Scientist: The target is a YolD-like protein from Bacillaceae.

Target sequence: MFEPKPVFTTKPVQSQIMPEIIKGMLDSIMDMKRVTKVDYLQTFDISISSNGKNTYINHSQEEPHFRKQLTLTNVNNTFKGTVFIIDDSKTITVMLAEEY

Starting nanobody, numbered sequentially along the chain: EVQLVESGGGLVQPGGSLRLSCAASGFTISDHTMSWVRQAPGKGLEWIGRIDVDGKTKYNPSLQSLVTISRDNSKNTLYLQMNSLRAEDTATYYCARELDDYFFLYYWGQGTTVTVSS

Folding the sequences together gives this model.
Amino acid sequence: MFEPKPVFTTKPVQSQIMPEIIKGMLDSIMDMKRVTKVDYLQTFDISISSNGKNTYINHSQEEPHFRKQLTLTNVNNTFKGTVFIIDDSKTITVMLAEEY
Amino acid sequence: EVQLVESGGGLVQPGGSLRLSCAASGFTISDHTMSWVRQAPGKGLEWIGRIDVDGKTKYNPSLQSLVTISRDNSKNTLYLQMNSLRAEDTATYYCARELDDYFFLYYWGQGTTVTVSS
């Protein structure tokens, strides 16, 4: 899972989520891969600090159950919500949870 | 605002040739690695190839004898030349701008449709 292959964003992701956030999420999957088996579906809950300067990303998977939190500073992010990153064996797709 | 607009699709006979164009705006194509991908009806996405900032190309091995990627920096336009077209080359063709080491195709267009039929 999550071997080198094309990574696509959906049109809603392209319009709402800056590429720096998506790179942070992909890096987080690769880091998780070093310590646990990675599942085909990776979940990211994205929120913003009260002063707007920090983006919090809660990265999780169901099986095996694993979670971690990332903080990105000074990225000018306005997106809040849940993102899925899915490996379907040929490609990796970044989509909003409501698109699933 | 980054925009990519593909054009040049249409109906072509088997054995024919076609050149697709991808007009870029909001960025300079020679500063980025650019890619072509396609999706046949009812199939997944298939990577065709890329051209990097140095102008070096790399292709999907299954397609490399049929396709050539080039660009015209003065027109900010990417091209895909396809030759010896077959019915299985019927697909929607997309251009994309790569961002990073992950084959990250963040920016991609609406596509142009190629139909190969007698």

All structures and binding effects here are computed predictions, with no experimental measurement behind them.

What happens with Y102A, F103I and Y107P in the binder's CDR3 loop?

Colleague: This mutant is predicted to weaken binding. Binder Tyr102 originally lies against target Leu26, Asp27 and Met30 and hydrogen-bonds to Asp27. Binder Phe103 rests on target Lys5 and Pro6, while Tyr107 only grazes the target. The mutant has no reliable placement, so lost helix contact and a proline-constrained loop are only possible explanations.

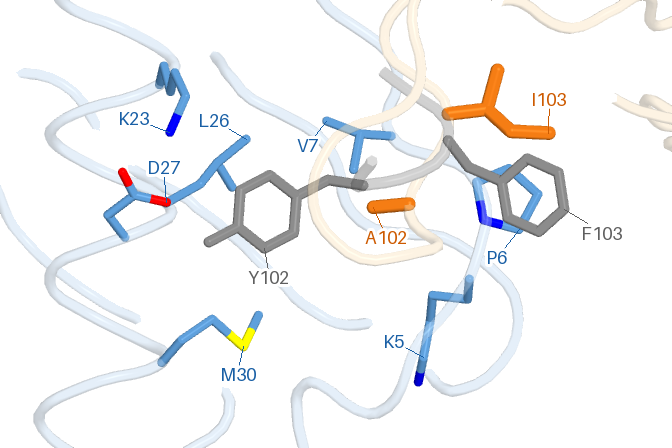
Y102A and F103I near target Lys5, Pro6, Leu26, Asp27 and Met30, with old side chains gray, new ones orange and target residues blue. In every panel, a dashed line is a polar contact in that particular model; the text follows the consensus of the predictions, so the two can differ.

Scientist: What about F103K with Y106Q?

Colleague: The pair is predicted to destabilize the complex. Binder Tyr106 sits among target Thr9, Gln14, Pro19 and Ile22, hydrogen-bonding to the backbone of Gln14 and Ile17. Glutamine can form hydrogen bonds too, but probably cannot fill the ring's space. The new contacts are too uncertain to describe.

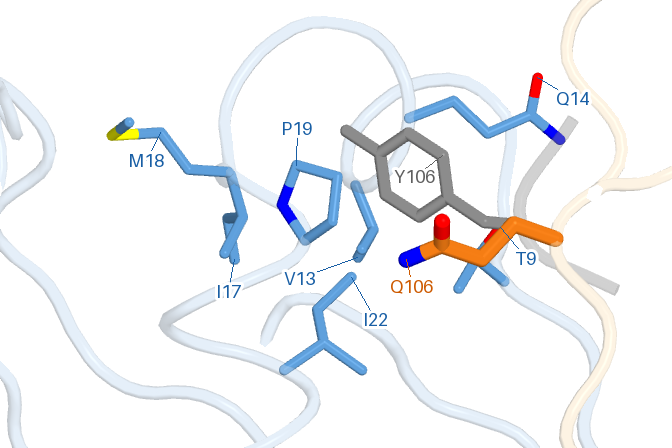
Y106Q among target Thr9, Gln14, Ile17, Pro19 and Ile22.

Scientist: And L105A with Y106G?

Colleague: Binding is predicted to weaken. Binder Leu105 pairs its backbone with target Val7 and leans its side chain on target Phe8. No dependable bound arrangement emerges, but both substitutions remove nonpolar surface, and glycine may also loosen the loop.

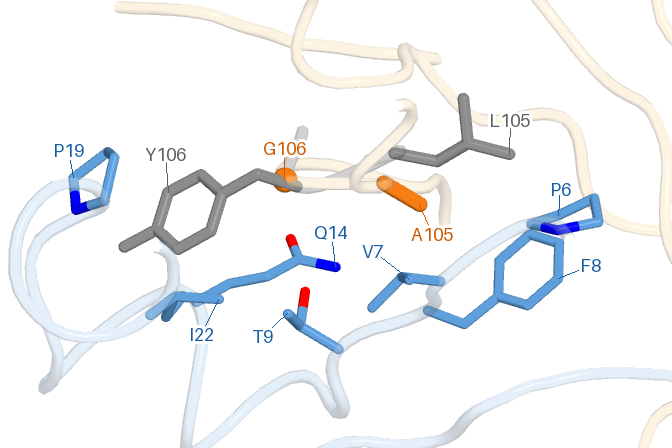
L105A and Y106G beside target Val7, Phe8, Pro19 and Ile22.

Scientist: How do D100N and L105V fare?

Colleague: They are predicted to destabilize the complex. In the parent sequence, still the starting design, binder Asp100 touches target Lys23. Asparagine removes a negative charge near that lysine, and the shorter valine may reach target Phe8 less well. Both ideas are tentative, since the mutant's position is unresolved.

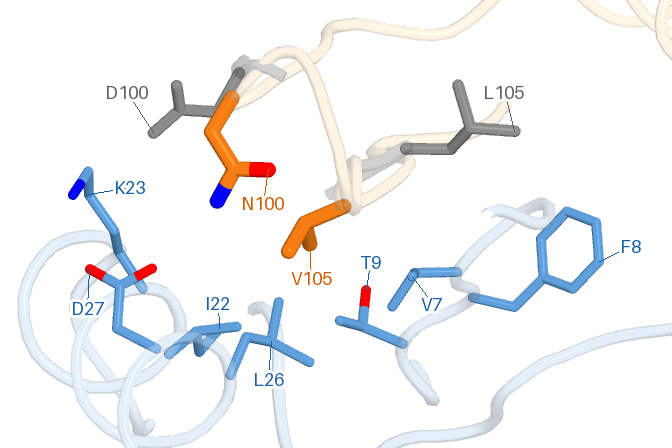
D100N and L105V with target Val7, Phe8 and Lys23.

Scientist: What do Y102R and Y106R do?

Colleague: Together they are predicted to weaken binding. Both binder tyrosines combine hydrogen bonding with packing on partly nonpolar target surfaces. Flexible, charged arginines plausibly suit those surfaces poorly, though there is no trustworthy pose to show it.

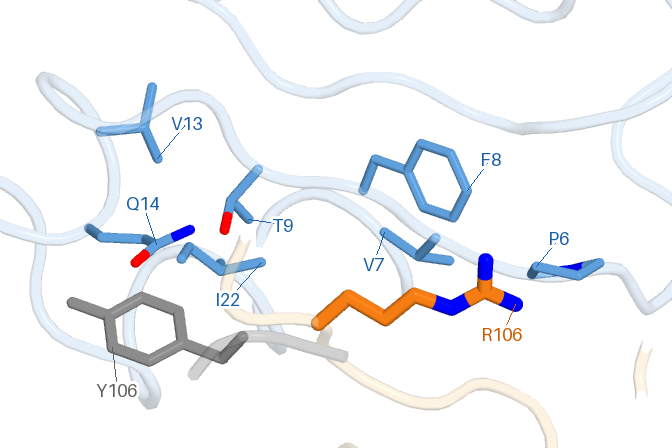
Y106R near target Thr9, Val13, Gln14 and Ile22.

Scientist: Suppose the substitutions are Y102W, F103L and L105W.

Colleague: That combination is predicted to destabilize the complex. The original residues cover the target helix around Met30 and the stretch from Lys5 to Phe8. Their replacements remain hydrophobic, yet the binder cannot be placed with confidence, which suggests that shape matters too.

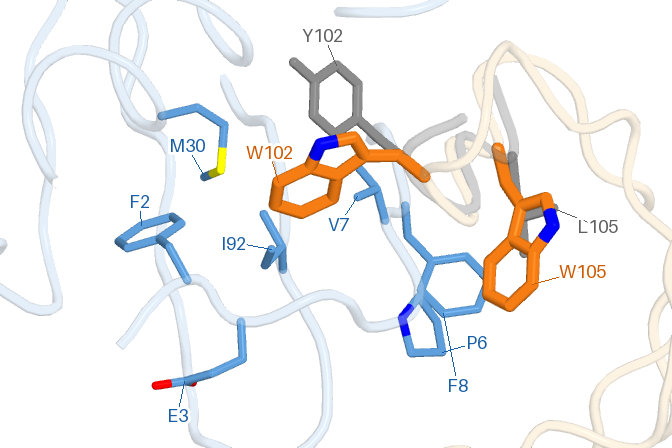
Y102W and L105W with target Pro6, Phe8 and Met30.

Scientist: What about D100Q, Y102V and F103Y?

Colleague: These are predicted to weaken binding, so the parent sequence stays. The binder gives up its charge near target Lys23 and the ring that hydrogen-bonds to target Asp27, and adds a hydroxyl to the ring on target Pro6. Without a reliable pose, the cause stays open.

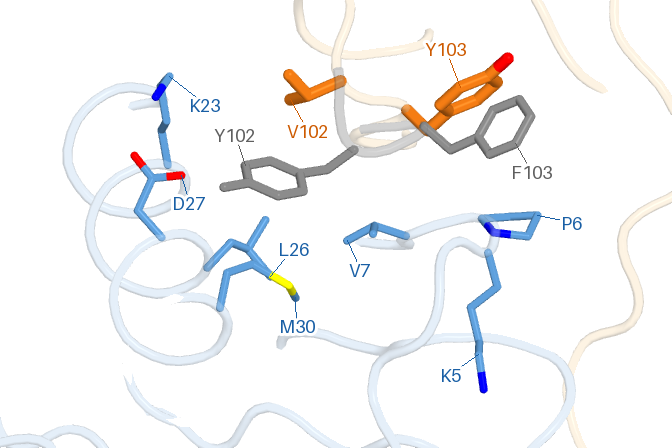
Y102V and F103Y near target Lys5, Pro6, Leu26, Asp27 and Met30.

Scientist: And D101F with F103W?

Colleague: This mutant is predicted to strengthen binding and becomes the parent sequence. Binder Asp101 has no lasting target contact, whereas Phe101 lies against target Lys23, whose hydrocarbon stem can support a ring. Binder Trp103 keeps the packing on target Lys5 and Pro6 and the backbone hydrogen bond with Val7. Binder Tyr106 loses its backbone's bond to target Gln14. Added packing may outweigh that, but neither substitution is isolated.

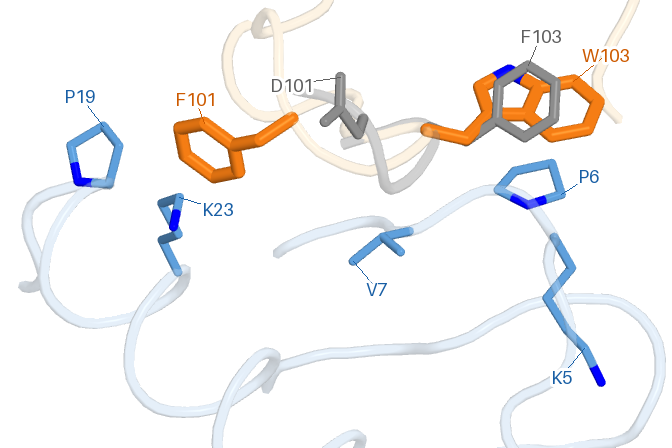
D101F and F103W beside target Lys5, Pro6, Val7 and Lys23.

Scientist: What follows from D31S, F101E and W103F?

Colleague: They are predicted to destabilize the complex and are not kept. Binder Glu101 forms a salt bridge with target Lys23 but approaches the like-charged target Asp27. Binder Phe103 retains tryptophan's contacts, and position 31 in CDR1 stays off the interface. Binder Tyr106 regains its backbone bond to target Gln14, while binder Leu105 loses contact with target Pro6. Repulsion and lost packing may offset the gains here.

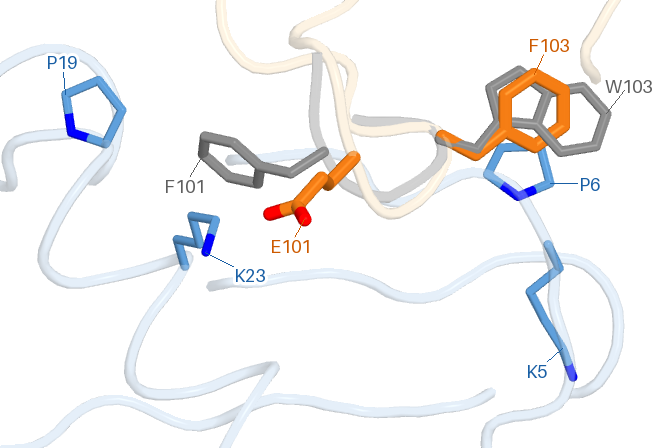
F101E and W103F with target Lys5, Pro6, Pro19 and Lys23.

Scientist: How about H32Y, L99D and W103F?

Colleague: Binding is predicted to weaken. Binder Leu99 in CDR3 rests on target Pro19, a contact that aspartate loses, and binder Leu105 again leaves target Pro6. Binder position 103 keeps its partners, and position 32 in CDR1 has no steady ones. A charge may be unwelcome near the nonpolar proline.

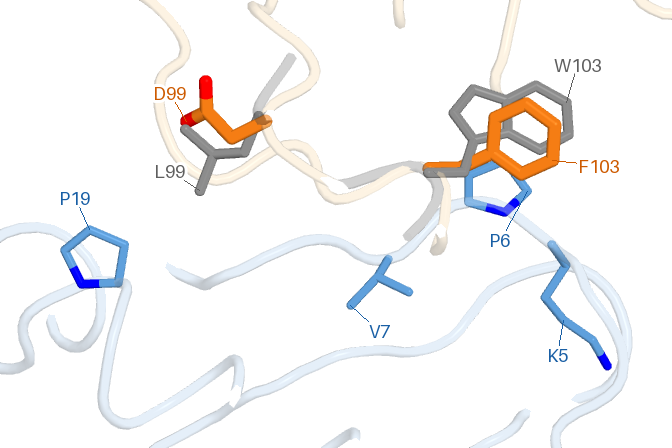
L99D and W103F near target Lys5, Pro6, Val7 and Pro19.

Scientist: What do D54G, L99A and F104L do?

Colleague: They are predicted to stabilize the complex, and all enter the parent sequence. Binder Leu104 keeps phenylalanine's hydrophobic contacts with target Val7 and Ile22 but drops Thr9. Binder Ala99 loses target Pro19, binder Leu105 loses target Pro6, and position 54 in CDR2 remains off the interface. Binder Tyr106, however, gains packing against target Ile17. Smaller side chains may let the loop settle better, but the contacts do not clearly explain the gain.

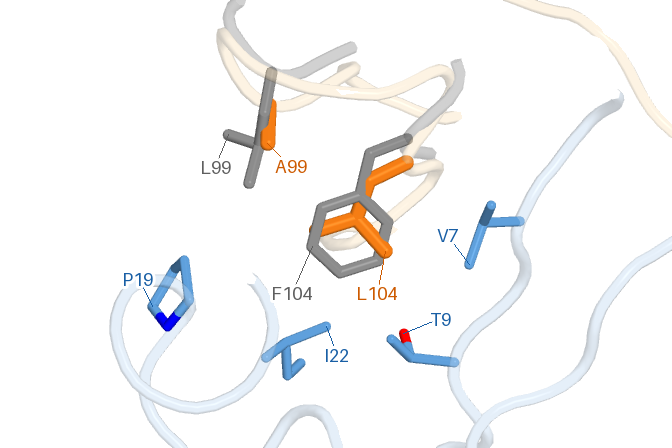
L99A and F104L beside target Val7, Thr9, Pro19 and Ile22.

Scientist: And H32Y with K56S?

Colleague: Predicted binding is essentially unchanged, and the parent sequence stays. Neither binder position, in CDR1 and CDR2 respectively, holds a steady target contact before or after, which fits that result.

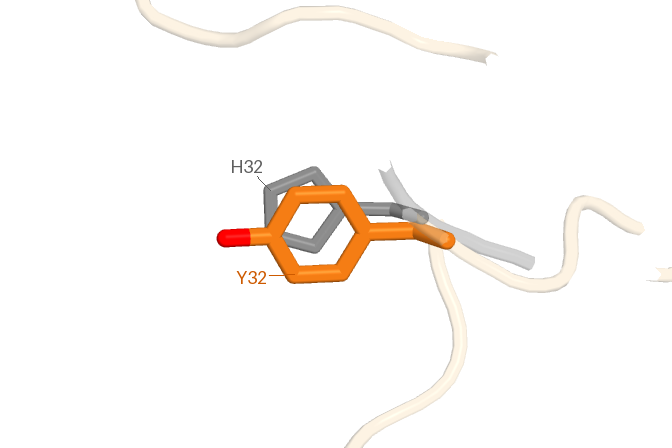
H32Y, with no target residue close enough to be drawn.

Scientist: What about M34T, K58Y and D100G?

Colleague: This set is predicted to strengthen binding and is carried forward. None of these binder positions, spread across the CDRs, steadily touches the target in either parent or mutant, and framework Trp108 loses its packing on target Thr9. The contacts do not explain the improvement, though an indirect effect on loop shape is possible.

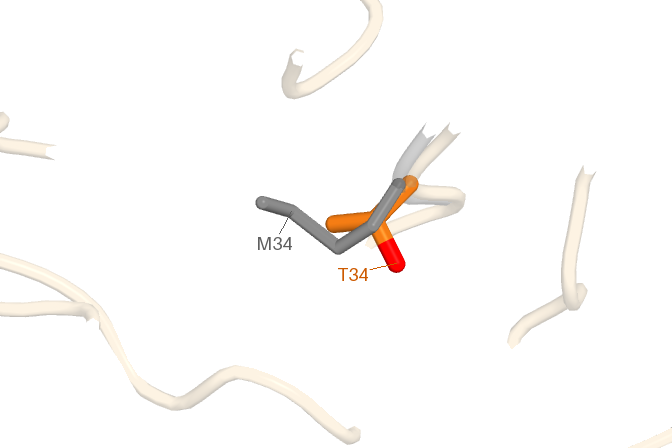
M34T, with no target residue near enough to show.

Scientist: How do F101E and W103F fare in this parent sequence?

Colleague: They are predicted to stabilize the complex, and both are kept. Binder position 101 trades packing on target Pro19 and Lys23 for a salt bridge to Lys23, again close to target Asp27. Binder Phe103 preserves tryptophan's contacts. Framework Trp47 and Trp108 now meet target Phe8, and the backbone of binder Leu105 bonds to target Thr9. In exchange, Trp108 loses its contacts with target Lys11 and its bond to the Thr9 backbone.

The same pair is unfavorable alongside D31S in an earlier parent, so its value seems to depend on the surrounding sequence, perhaps through this repacking around Phe8.

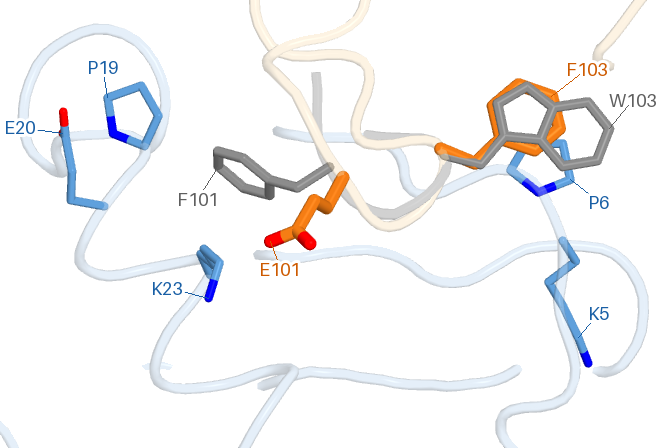
F101E and W103F near target Lys5, Pro6, Pro19, Glu20 and Lys23.

Scientist: What happens with F103T, L104A and Y106W?

Colleague: The mutant is predicted to weaken binding greatly. Threonine and alanine shrink the binder side chains covering target Lys5, Pro6, Val7 and Ile22. Tryptophan is bulkier than binder Tyr106 and lacks its hydroxyl for bonding to the target backbone. Any of these could matter, as no credible pose emerges.

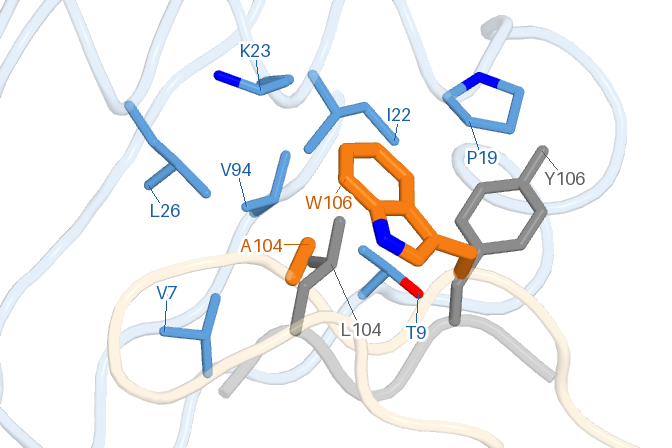
L104A and Y106W among target Val7, Thr9, Pro19 and Ile22.

Scientist: And F103I, Y106F and Y107F?

Colleague: These are predicted to destabilize the complex severely. Binder Phe106 keeps the ring but cannot make tyrosine's side-chain hydrogen bonds to target Gln14 and Ile17. Binder Tyr107 only brushes target Pro19. The missing hydroxyl at 106 is a plausible cause, but F103I also removes the ring on target Lys5 and Pro6, and the mutant's placement is uncertain.

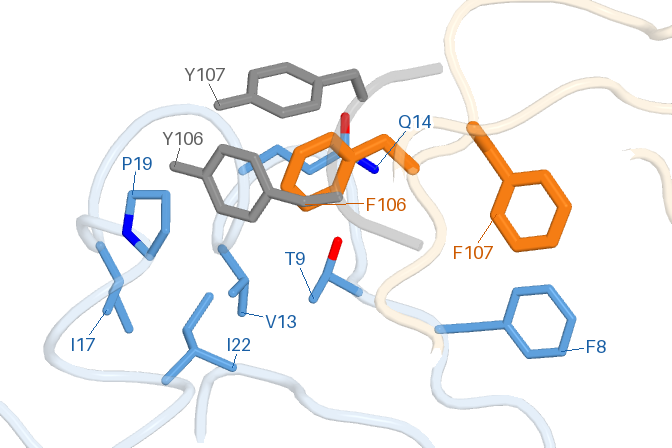
Y106F and Y107F beside target Gln14, Ile17, Pro19 and Ile22.

Scientist: What about A99D with E101Y?

Colleague: Binding is predicted to weaken sharply. Binder Ala99 touches target Pro19 in this parent, and aspartate keeps that contact, putting a charge against a nonpolar ring. Binder Tyr101 merely skims target Lys23, so the salt bridge is gone. Binder Trp47 and Trp108 leave target Phe8, and the hydrogen bonds around target Thr9 and Lys11 revert toward the starting pattern. Both the changed charges and the lost packing may contribute.

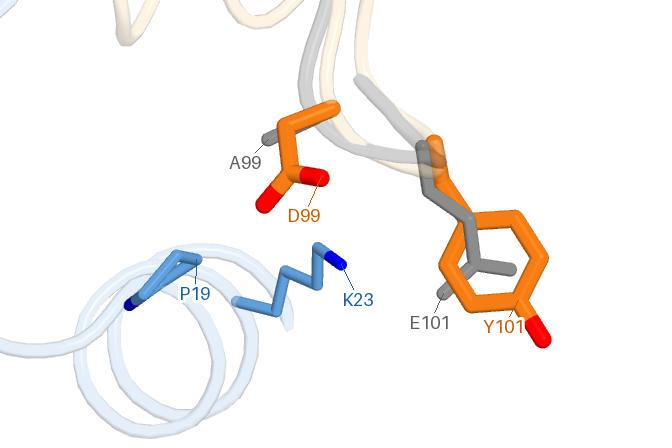
A99D and E101Y with target Pro19 and Lys23.

Scientist: Which design is best overall?

Colleague: The current parent sequence, carrying M34T, D54G, K58Y, L99A, D100G, D101E and F104L. It is predicted to bind far more strongly than the starting nanobody, and its interface is modelled with confidence.

Final sequence: EVQLVESGGGLVQPGGSLRLSCAASGFTISDHTTSWVRQAPGKGLEWIGRIDVGGKTYYNPSLQSLVTISRDNSKNTLYLQMNSLRAEDTATYYCAREAGEYFLLYYWGQGTTVTVSS

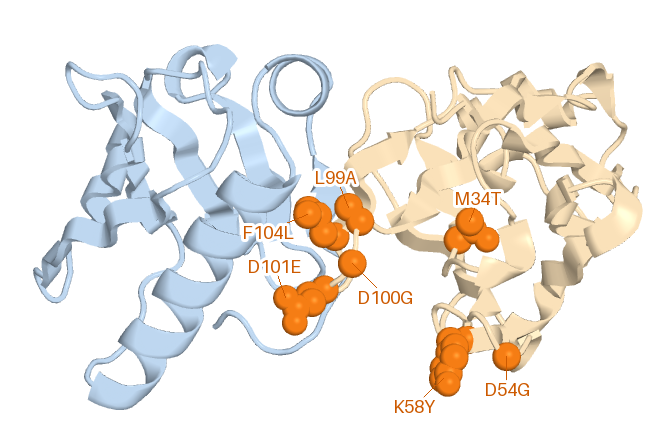
The whole final complex, with the target pale blue, the binder pale orange and side chains that differ from the start as orange spheres.

Scientist: What does this target want from a binder?

Colleague: The predictions favor a CDR3 that pairs with the target strand while covering the neighboring helix. Binder Phe103 and Leu105 make backbone hydrogen bonds with target Val7, and Leu105 joins framework Val37, Leu45, Trp47 and Trp108 in a hydrophobic cluster around target Phe8. Binder position 103 accommodates phenylalanine or tryptophan against target Lys5 and Pro6, and 104 suits a hydrophobic residue such as leucine between target Val7 and Ile22.

Tyrosine is favored at binder positions 102 and 106, supplying both packing and hydrogen bonds, to target Asp27 from 102 and to the Gln14 and Ile17 backbone from 106. In the final sequence, a small nonpolar residue at binder position 99 suits target Pro19, and glutamate at 101 suits target Lys23.

The predictions discourage aspartate at 99 and replacing binder Tyr102, Leu105 or Tyr106. Every mutant combines substitutions, so these preferences are inferred from groups of changes and may shift with the surrounding sequence.